Fitting an antibody Fv to a CENP-V/GFA domain-containing protein

An arginine reaches out from a loop of our target, offering both a positive charge and a flat face for aromatic rings to lean on. The target is a CENP-V/GFA domain-containing protein from the Eurotiomycetidae fungi, possibly just one domain of it. Every structure and binding outcome here came from a predictive model, and none from an assay.

The target sequence: MSFKGICNCGNIQVSLDQQPEVTLICHCRNCTKAGGGPFSINYAVEDSTANINDPHASLKIYEDANTDSGNRIQRQFCGNCGSPILSKSPKYPRMSIFKAMLFEELSPPSMEVFTGSRVGFLEPIEGAEQG

The starting Fv: VH: QVQLVQSGSELKKPGASVKVSCKASEYTKTLKYINWVKQAPGQGFEWMGWINTDTGKPTYAQGFTGRFVFSLDTSVSTAYLQISSLKAEDTATYYCANDRTFALDYWGQGTTVTVSS VL: DVVMTQTPPSLPVNPGEPASISCRSSQSLLEFLRFLLHHWYLQKPGQSPQLLIYKARIRSSGVPDRFSGSGSGTDFTLKISWVEAEDVGVYFCSQFNGTSFTFGGGTKLEIK

Here is the predicted structure of the unmutated complex.
Amino acid sequence: MSFKGICNCGNIQVSLDQQPEVTLICHCRNCTKAGGGPFSINYAVEDSTANINDPHASLKIYEDANTDSGNRIQRQFCGNCGSPILSKSPKYPRMSIFKAMLFEELSPPSMEVFTGSRVGFLEPIEGAEQG
Amino acid sequence: QVQLVQSGSELKKPGASVKVSCKASEYTKTLKYINWVKQAPGQGFEWMGWINTDTGKPTYAQGFTGRFVFSLDTSVSTAYLQISSLKAEDTATYYCANDRTFALDYWGQGTTVTVSS
Amino acid sequence: DVVMTQTPPSLPVNPGEPASISCRSSQSLLEFLRFLLHHWYLQKPGQSPQLLIYKARIRSSGVPDRFSGSGSGTDFTLKISWVEAEDVGVYFCSQFNGTSFTFGGGTKLEIK
Repeated sequence: MSFKGICNCGNIQVSLDQQPEVTLICHCRNCTKAGGGPFSINYAVEDSTANINDPHASLKIYEDANTDSGNRIQRQFCGNCGSPILSKSPKYPRMSIFKAMLFEELSPPSMEVFTGSRVGFLEPIEGAEQG
Repeated sequence: QVQLVQSGSELKKPGASVKVSCKASEYTKTLKYINWVKQAPGQGFEWMGWINTDTGKPTYAQGFTGRFVFSLDTSVSTAYLQISSLKAEDTATYYCANDRTFALDYWGQGTTVTVSS
Repeated sequence: DVVMTQTPPSLPVNPGEPASISCRSSQSLLEFLRFLLHHWYLQKPGQSPQLLIYKARIRSSGVPDRFSGSGSGTDFTLKISWVEAEDVGVYFCSQFNGTSFTFGGGTKLEIK
């Protein structure tokens, strides 16, 4: 049975072969701007385990060259409702980084990255590695 | 559960060729990348590359381009490693391993190739 | 290239005692995904390797909870809270860097 996520308008569905065991939190400014929250929370999966169903061709791609990591990041989002869907890095071509809040259940975070940019009112998440 | 069964050990002379097989169990549709790994006697592991089981496209690690060929026969769920022009330094145990979630989660039992004159 | 330095190379332990194995990457693993790409394997005598810990911290199916992994940046640790006779073998760390795998030199765990 697959693990499913959907954008706000329903035009884009994502299915993963199974719920990943953990999530990854990113505090970088590009992630916070892209999602409008104080961090992004993500499922990093191998491409072959994921399927994107986009029958309305709503998926749009933005090339984000000005990132905290210095790497070019491809951000994919729904052009109809604006929901962020996934990111891809050319450094990890076999991997897709889906926005975990699209999905029906949220796995615990294993790591927080770019924690120097964590907003001041948040505490580190207990049990997550800090980076 | 995935099982990978490799062909038997081989004794070869320098300059010969060898073809190692790696047969997957009935659960082959969950195998996306089959990797090959070399373990020389008394040494650690060297990653040799992988083959994409959907496309048959191989990717080779640096140092394993040329004499090493990965191939796939999907009709019998079997991956192959062929080593041509064998050298003494090719003496090793060769493993196939499934790569899922970027970890080598299931390994074959290994095939020892011995190259001696 | 990334070099994985593993210590100690040999680890004799009395049964029931804890064990700790260290693995250091020549490059920081603080990039967005590097933590998720560090793994541990066990090669028992006469056997092929088996995946023990993946994504630095997650036990593979069937692995007892006395095994645990931790780490960040360049430093990763495998701990056994108490050693049993069946734990004998060679432990290897590994890293996938997005395009290739690299392995540590191994730690031979032995019963005293």

Numbering runs sequentially along each chain. Binder residues carry VH or VL, and all others are the target's. At the start, VH Tyr33, Trp50 and Asp99 surrounded that arginine, Arg94, while VL faced Glu21, Tyr92 and a hydrophobic patch around Val113. A script chose the replacements, each time building on the best design so far, the current lead.

We began with VL I58F/N97H. VL Ile58 had rested against Glu21, and VL Asn97 had grazed Tyr92. The variant gained predicted affinity and became the current lead. The histidine still only brushed Tyr92, but the phenylalanine covered both Glu21 and Val22, so its broader surface may have helped.

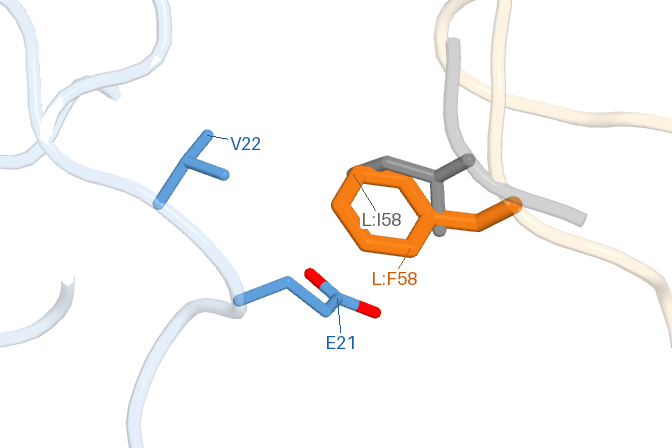
VL I58F beside Glu21 and Val22, with the old side chain gray, the new one orange and the target's residues blue. These views use one predicted model apiece and draw its polar contacts as dashes; the description keeps to bonds found in a majority of the models.

Next came VH T101G with VL F32P/R57S. VH Thr101 had hydrogen-bonded to Glu46 through the backbone, VL Phe32 had lain on Leu24, Ile97 and Val113, and VL Arg57 had skimmed Ser110 and Gly127. Predicted binding was equivalent, and the current lead stood. In a shifted pose, glycine kept the backbone bond, proline met Met111 and Val113, and serine had no steady partner. Apparently none of the old side chains was indispensable.

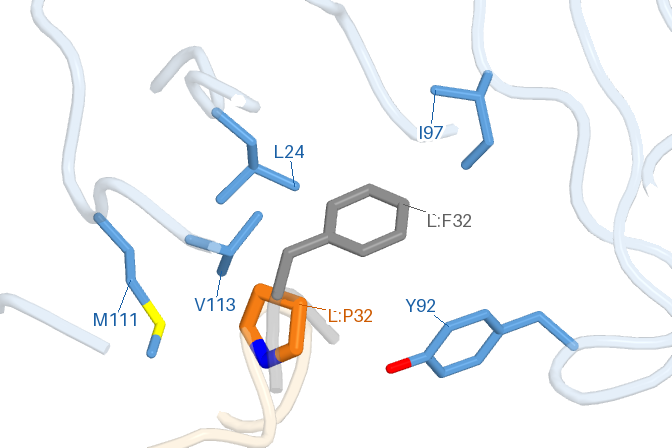
VL F32P among Leu24, Ile97, Met111 and Val113.

Design 3 combined VH Y33F with VL F32Q/L37S/R57K. Besides VL positions 32 and 57, it altered VH Tyr33, against Arg94, and VL Leu37, against Tyr92. The model said this mutant should bind far less avidly than the current lead. It could not be placed reliably, so I can only suspect that two polar replacements on nonpolar contacts were costly.

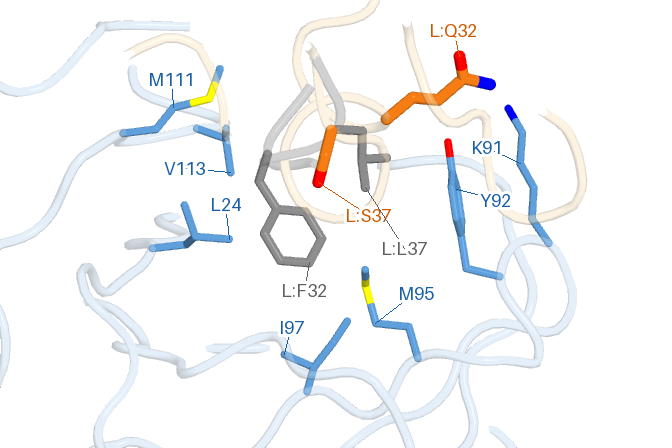
VL F32Q/L37S laid onto the earlier design's pose, near Leu24, Tyr92, Ile97 and Val113.

In VL L30F/F35A, the leucine had touched Tyr92, and the phenylalanine Ser110 and Met111. The binder was predicted to hold on about as tightly, so neither replacement was kept. The new ring found Ser69 and Phe114 while the alanine lost contact, perhaps an even trade.

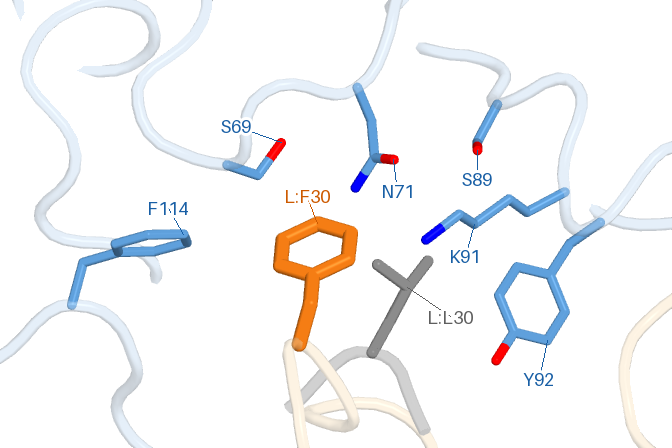
VL L30F with Ser69, Tyr92 and Phe114.

Design 5 was VL F32Y/L33S/L36F/F58L. VL Phe32 had sat on the hydrophobic patch, VL Leu33 on Tyr92 and Met95, VL Leu36 lightly on Val22, Leu24 and Ala44, and VL Phe58 on Glu21 and Val22. It was a far weaker predicted hit. The tyrosine reached Leu24 and Ala44 and the new phenylalanine Met95, but VL positions 33 and 58 came away, and VL Lys55 lost its salt bridge to Glu21. Those losses probably outweighed the new packing.

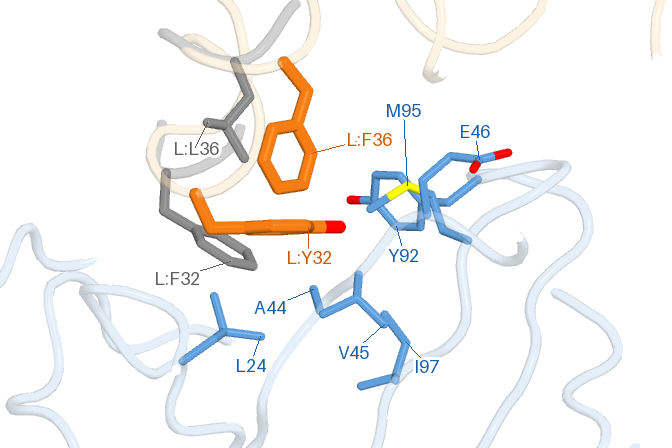
VL F32Y/L36F near Leu24, Ala44 and Met95, with the old binder laid onto the new pose.

Then came VH K32R/R100Y with VL F96P. VH Lys32 had leaned on Ser48, VH Arg100 had paired with Asp17, and VL Phe96 had brushed Tyr92 and Arg94. The model expected binding to fall. The arginine stayed on Ser48, the proline grazed Tyr92, and the tyrosine met Thr49 in place of the salt bridge. VH Phe102 also left Glu46 and VL Arg34 left Glu129, so the cost may have been spread widely.

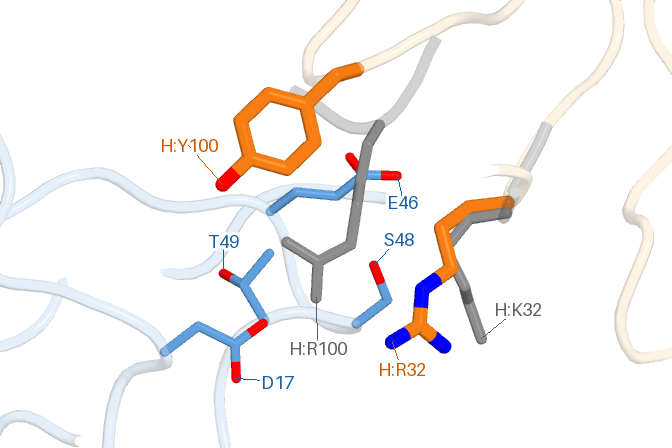
VH R100Y/K32R near Asp17, Ser48 and Thr49.

Design 7, VH Y33E/R100K with VL L30G/G98I, changed the respective partners of Arg94, Asp17 and Tyr92, plus a glycine skirting Lys91 to Pro93. It lost much of its predicted affinity, and no trustworthy pose emerged. Glutamate might seem a match for Arg94, but it gave up the ring and put another acid near Glu46, which may have hurt.

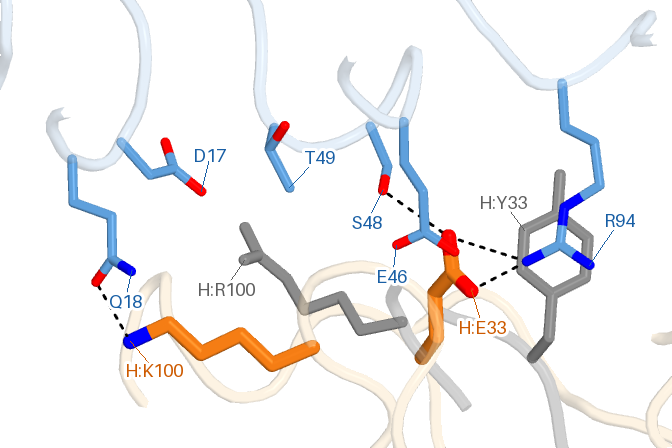
VH Y33E/R100K near Asp17, Glu46 and Arg94.

VL F32R/F58L replaced the rings lying on the hydrophobic patch and on Glu21 and Val22. Against the current lead, the prediction was far worse, with no dependable placement. A charge would plausibly sit badly among Leu24, Ile97 and Val113, though F58L had now featured in two steep drops.

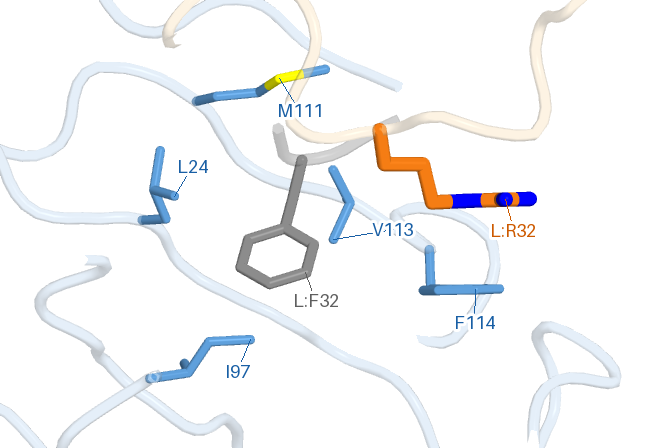
VL F32R laid onto the earlier design's pose, facing Leu24, Ile97 and Val113.

Design 9 joined VH Y33D/D99M to VL L30M/L33S. Both VH residues had held Arg94, the aspartate by a salt bridge despite nearby Glu46. Both VL leucines had touched Tyr92. This mutant was expected to bind far less avidly, and its pose was unresolved. Removing two of the partners of Arg94 was a likely cause.

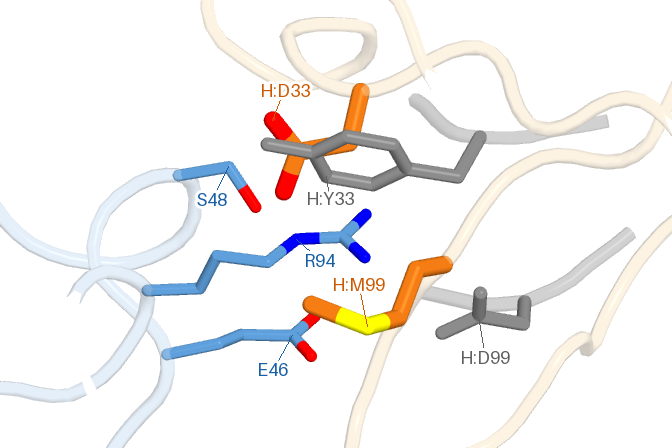
VH Y33D/D99M beside Glu46 and Arg94.

In VH K32R/T101S with VL E31D, the lysine had touched Ser48, the threonine had bonded to Glu46, and the glutamate had hovered by Met111, Val113, Phe114 and Gly131. The binder appeared tighter in the model and became the current lead. Arginine kept Ser48, and serine only grazed Glu46 and Thr49. The aspartate formed a salt bridge with Lys91 and both hydrogen-bonded to and rested on Tyr92, probably better company for an acid than the hydrophobic patch.

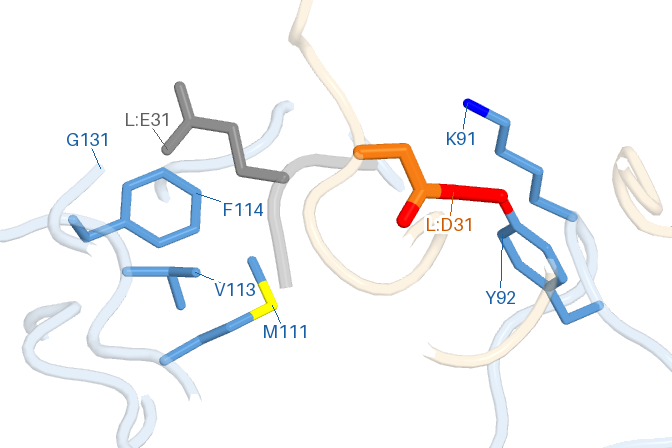
VL E31D with Lys91, Tyr92, Met111 and Val113.

Design 11 was VH R100K with VL D31I/L33W/Y54D. VH Arg100 by now had no steady partner, while VL Asp31 held Lys91 and Tyr92, VL Leu33 touched Met95, and VL Tyr54 hydrogen-bonded to Glu21. It was a far weaker predicted hit. The pose moved, and although tryptophan reached Ala44 and Met95, isoleucine kept only nonpolar contact with Tyr92. VL positions 54 and 55 both lost their bonds to Glu21, perhaps because the new aspartate repelled it.

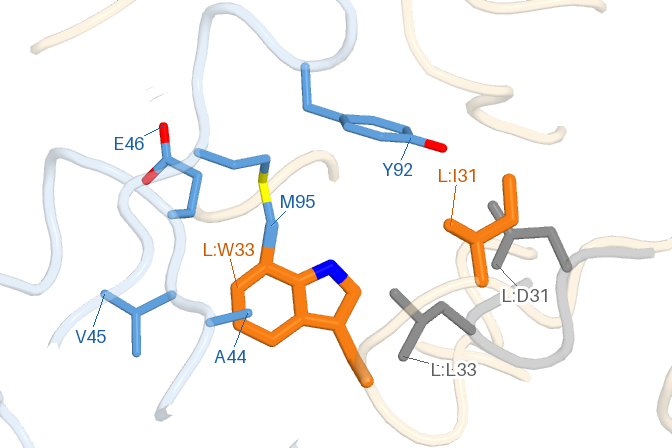
VL L33W/D31I near Ala44, Tyr92 and Met95, with the old binder laid onto the new pose.

VL F32P/F96V exchanged one ring resting on Val113 and another brushing Tyr92 and Arg94. The model expected binding to rise, and both replacements were carried forward. Proline and valine touched the target only lightly, but VL His97 gained a hydrogen bond and packing with Lys91. The benefit may have come indirectly, through loop shape.

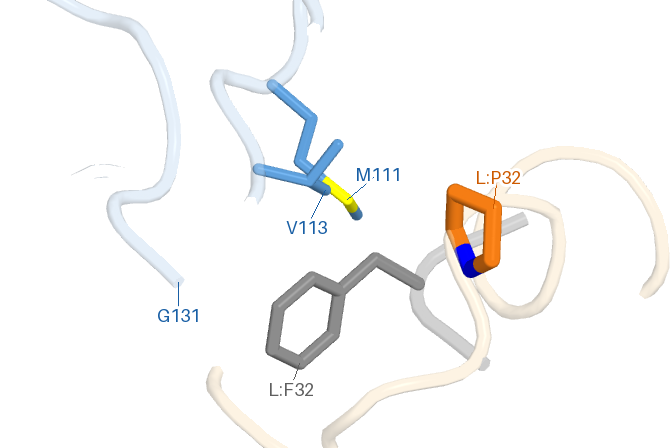
VL F32P near Met111, Val113 and Gly131.

In VH R32L/S101A, the arginine had lain against Ser48, and the serine had skimmed Glu46 and Thr49. Predicted affinity dropped sharply. Both new side chains made only glancing contact, and links to Glu46, Glu129 and Lys91 vanished elsewhere. These small local changes do not readily explain so large a fall.

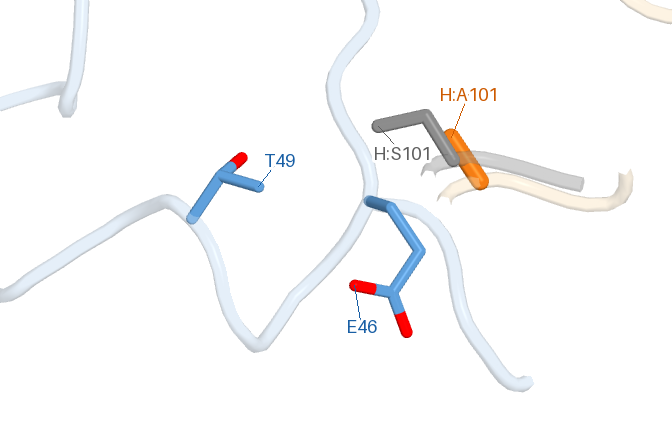
VH S101A beside Glu46 and Thr49.

Design 14 was VL P32T/R34N/G98S/T99V. The proline had grazed the hydrophobic patch, the arginine had paired with Glu129, the glycine had skirted Lys91 and Tyr92, and the threonine had touched Pro93. The prediction was far worse than for the current lead. Threonine met Val113, serine brushed Lys91 and Pro93, and valine kept Pro93. But VL Asn34, Phe35 and Gly73 all lacked the earlier contacts with Glu129, which may have loosened that edge.

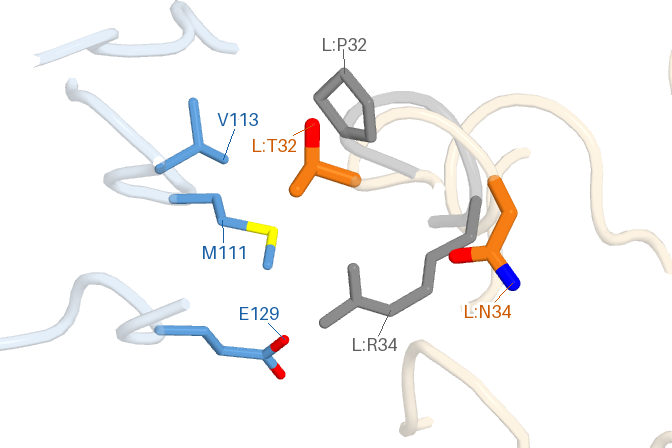
VL P32T/R34N near Met111, Val113 and Glu129.

VH Y33R with VL P32A changed the ring against Arg94 and the proline near Val113. This mutant was predicted to bind far less avidly, and the model could not settle on a pose. Repulsion from Arg94 was plausible, but every replacement of VH Tyr33, always made alongside others, had ended this way, hinting at a need for tyrosine itself.

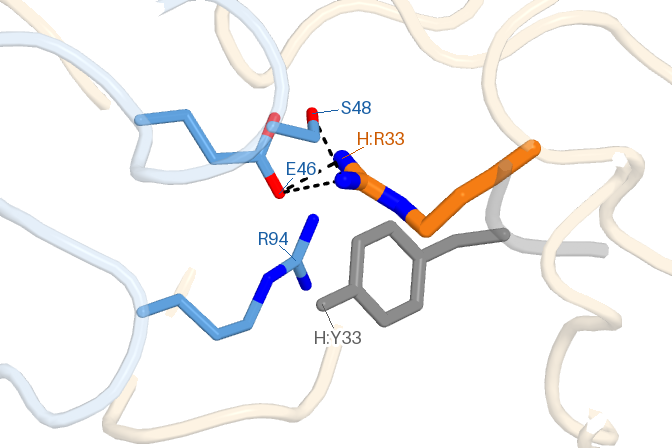
VH Y33R beside Glu46, Ser48 and Arg94.

In VH D105L with VL L37N, the aspartate had had no steady contact, and the leucine had rested on Tyr92. The binder appeared less tight in the model. Neither new residue engaged the target, and VL Asp31 and His97 lost their bonds to Lys91. The leucine had probably helped seat that loop of the target.

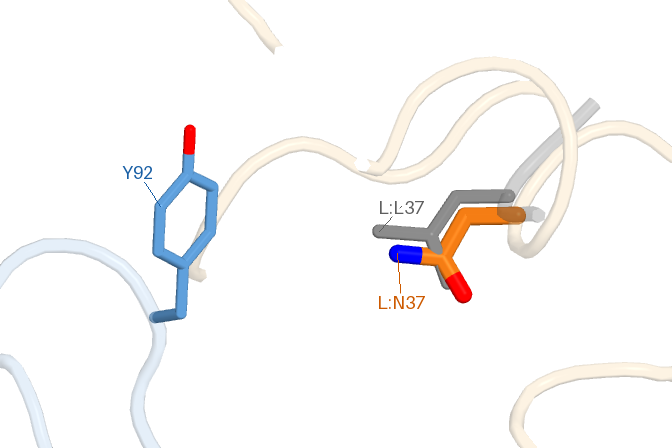
VL L37N beside Tyr92.

Design 17 combined VH R100Y with VL L29E/L30F/R34A. Only VL Arg34 had had a steady partner, its salt bridge to Glu129. This was a stronger predicted hit and became the current lead. The tyrosine hydrogen-bonded to Asp17 and met Thr49, the phenylalanine covered Met111, Val113 and Glu129, and the alanine made a backbone hydrogen bond with Tyr92, while the glutamate stayed free. R100Y and L30F had not improved earlier designs, so their value probably depended on their neighbors.

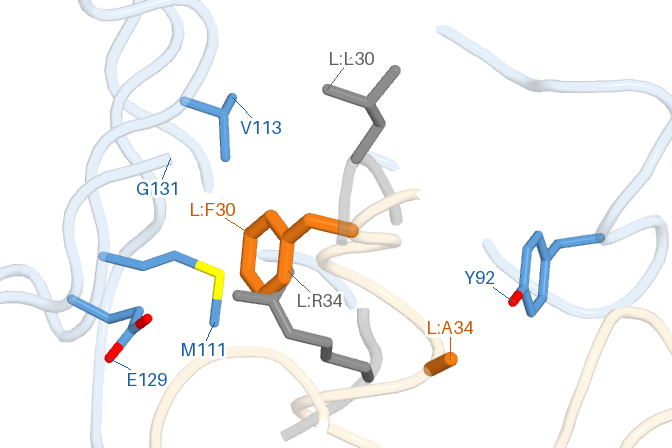
VL L30F/R34A with Tyr92, Met111, Val113 and Glu129.

That design was the best overall, with a confidently modelled interface and predicted binding far better than at the start. It carried VH K32R/R100Y/T101S and VL L29E/L30F/E31D/F32P/R34A/I58F/F96V/N97H.

Its sequence: VH: QVQLVQSGSELKKPGASVKVSCKASEYTKTLRYINWVKQAPGQGFEWMGWINTDTGKPTYAQGFTGRFVFSLDTSVSTAYLQISSLKAEDTATYYCANDYSFALDYWGQGTTVTVSS VL: DVVMTQTPPSLPVNPGEPASISCRSSQSEFDPLAFLLHHWYLQKPGQSPQLLIYKARFRSSGVPDRFSGSGSGTDFTLKISWVEAEDVGVYFCSQVHGTSFTFGGGTKLEIK

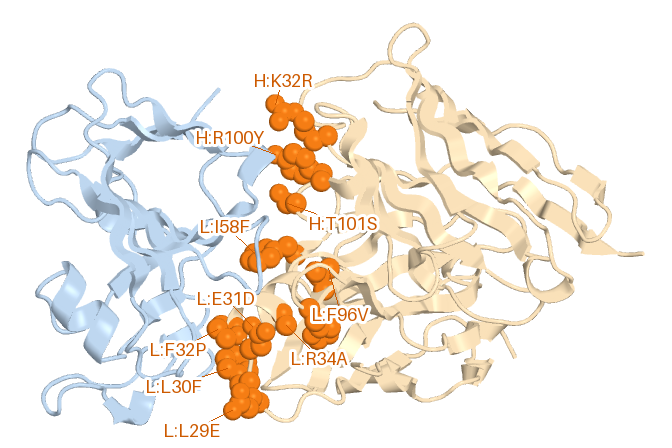
The whole final complex, target pale blue and binder pale orange, with side chains that differ from the start as orange spheres.

So what does this target want? Since replacements always came in groups, these are inferences. The predictions favor enclosing Arg94 with aromatic VH Tyr33, Trp50 and Phe102 and acidic VH Asp99, with VH Arg32 at Ser48 and VH Tyr100 at Asp17. At Lys91 and Tyr92, they favor a short acid at VL 31 and leucines at VL 33 and 37. The patch around Met111 and Val113 suited nonpolar VL Phe30 and Pro32, while Glu21 suited a hydrogen-bond donor at VL 54, a positive charge at VL 55 and a ring at VL 58. The predictions argue against replacing VH Tyr33, putting polar or charged side chains at VL 32, swapping those leucines for small polar residues, or facing Glu21 with an acid.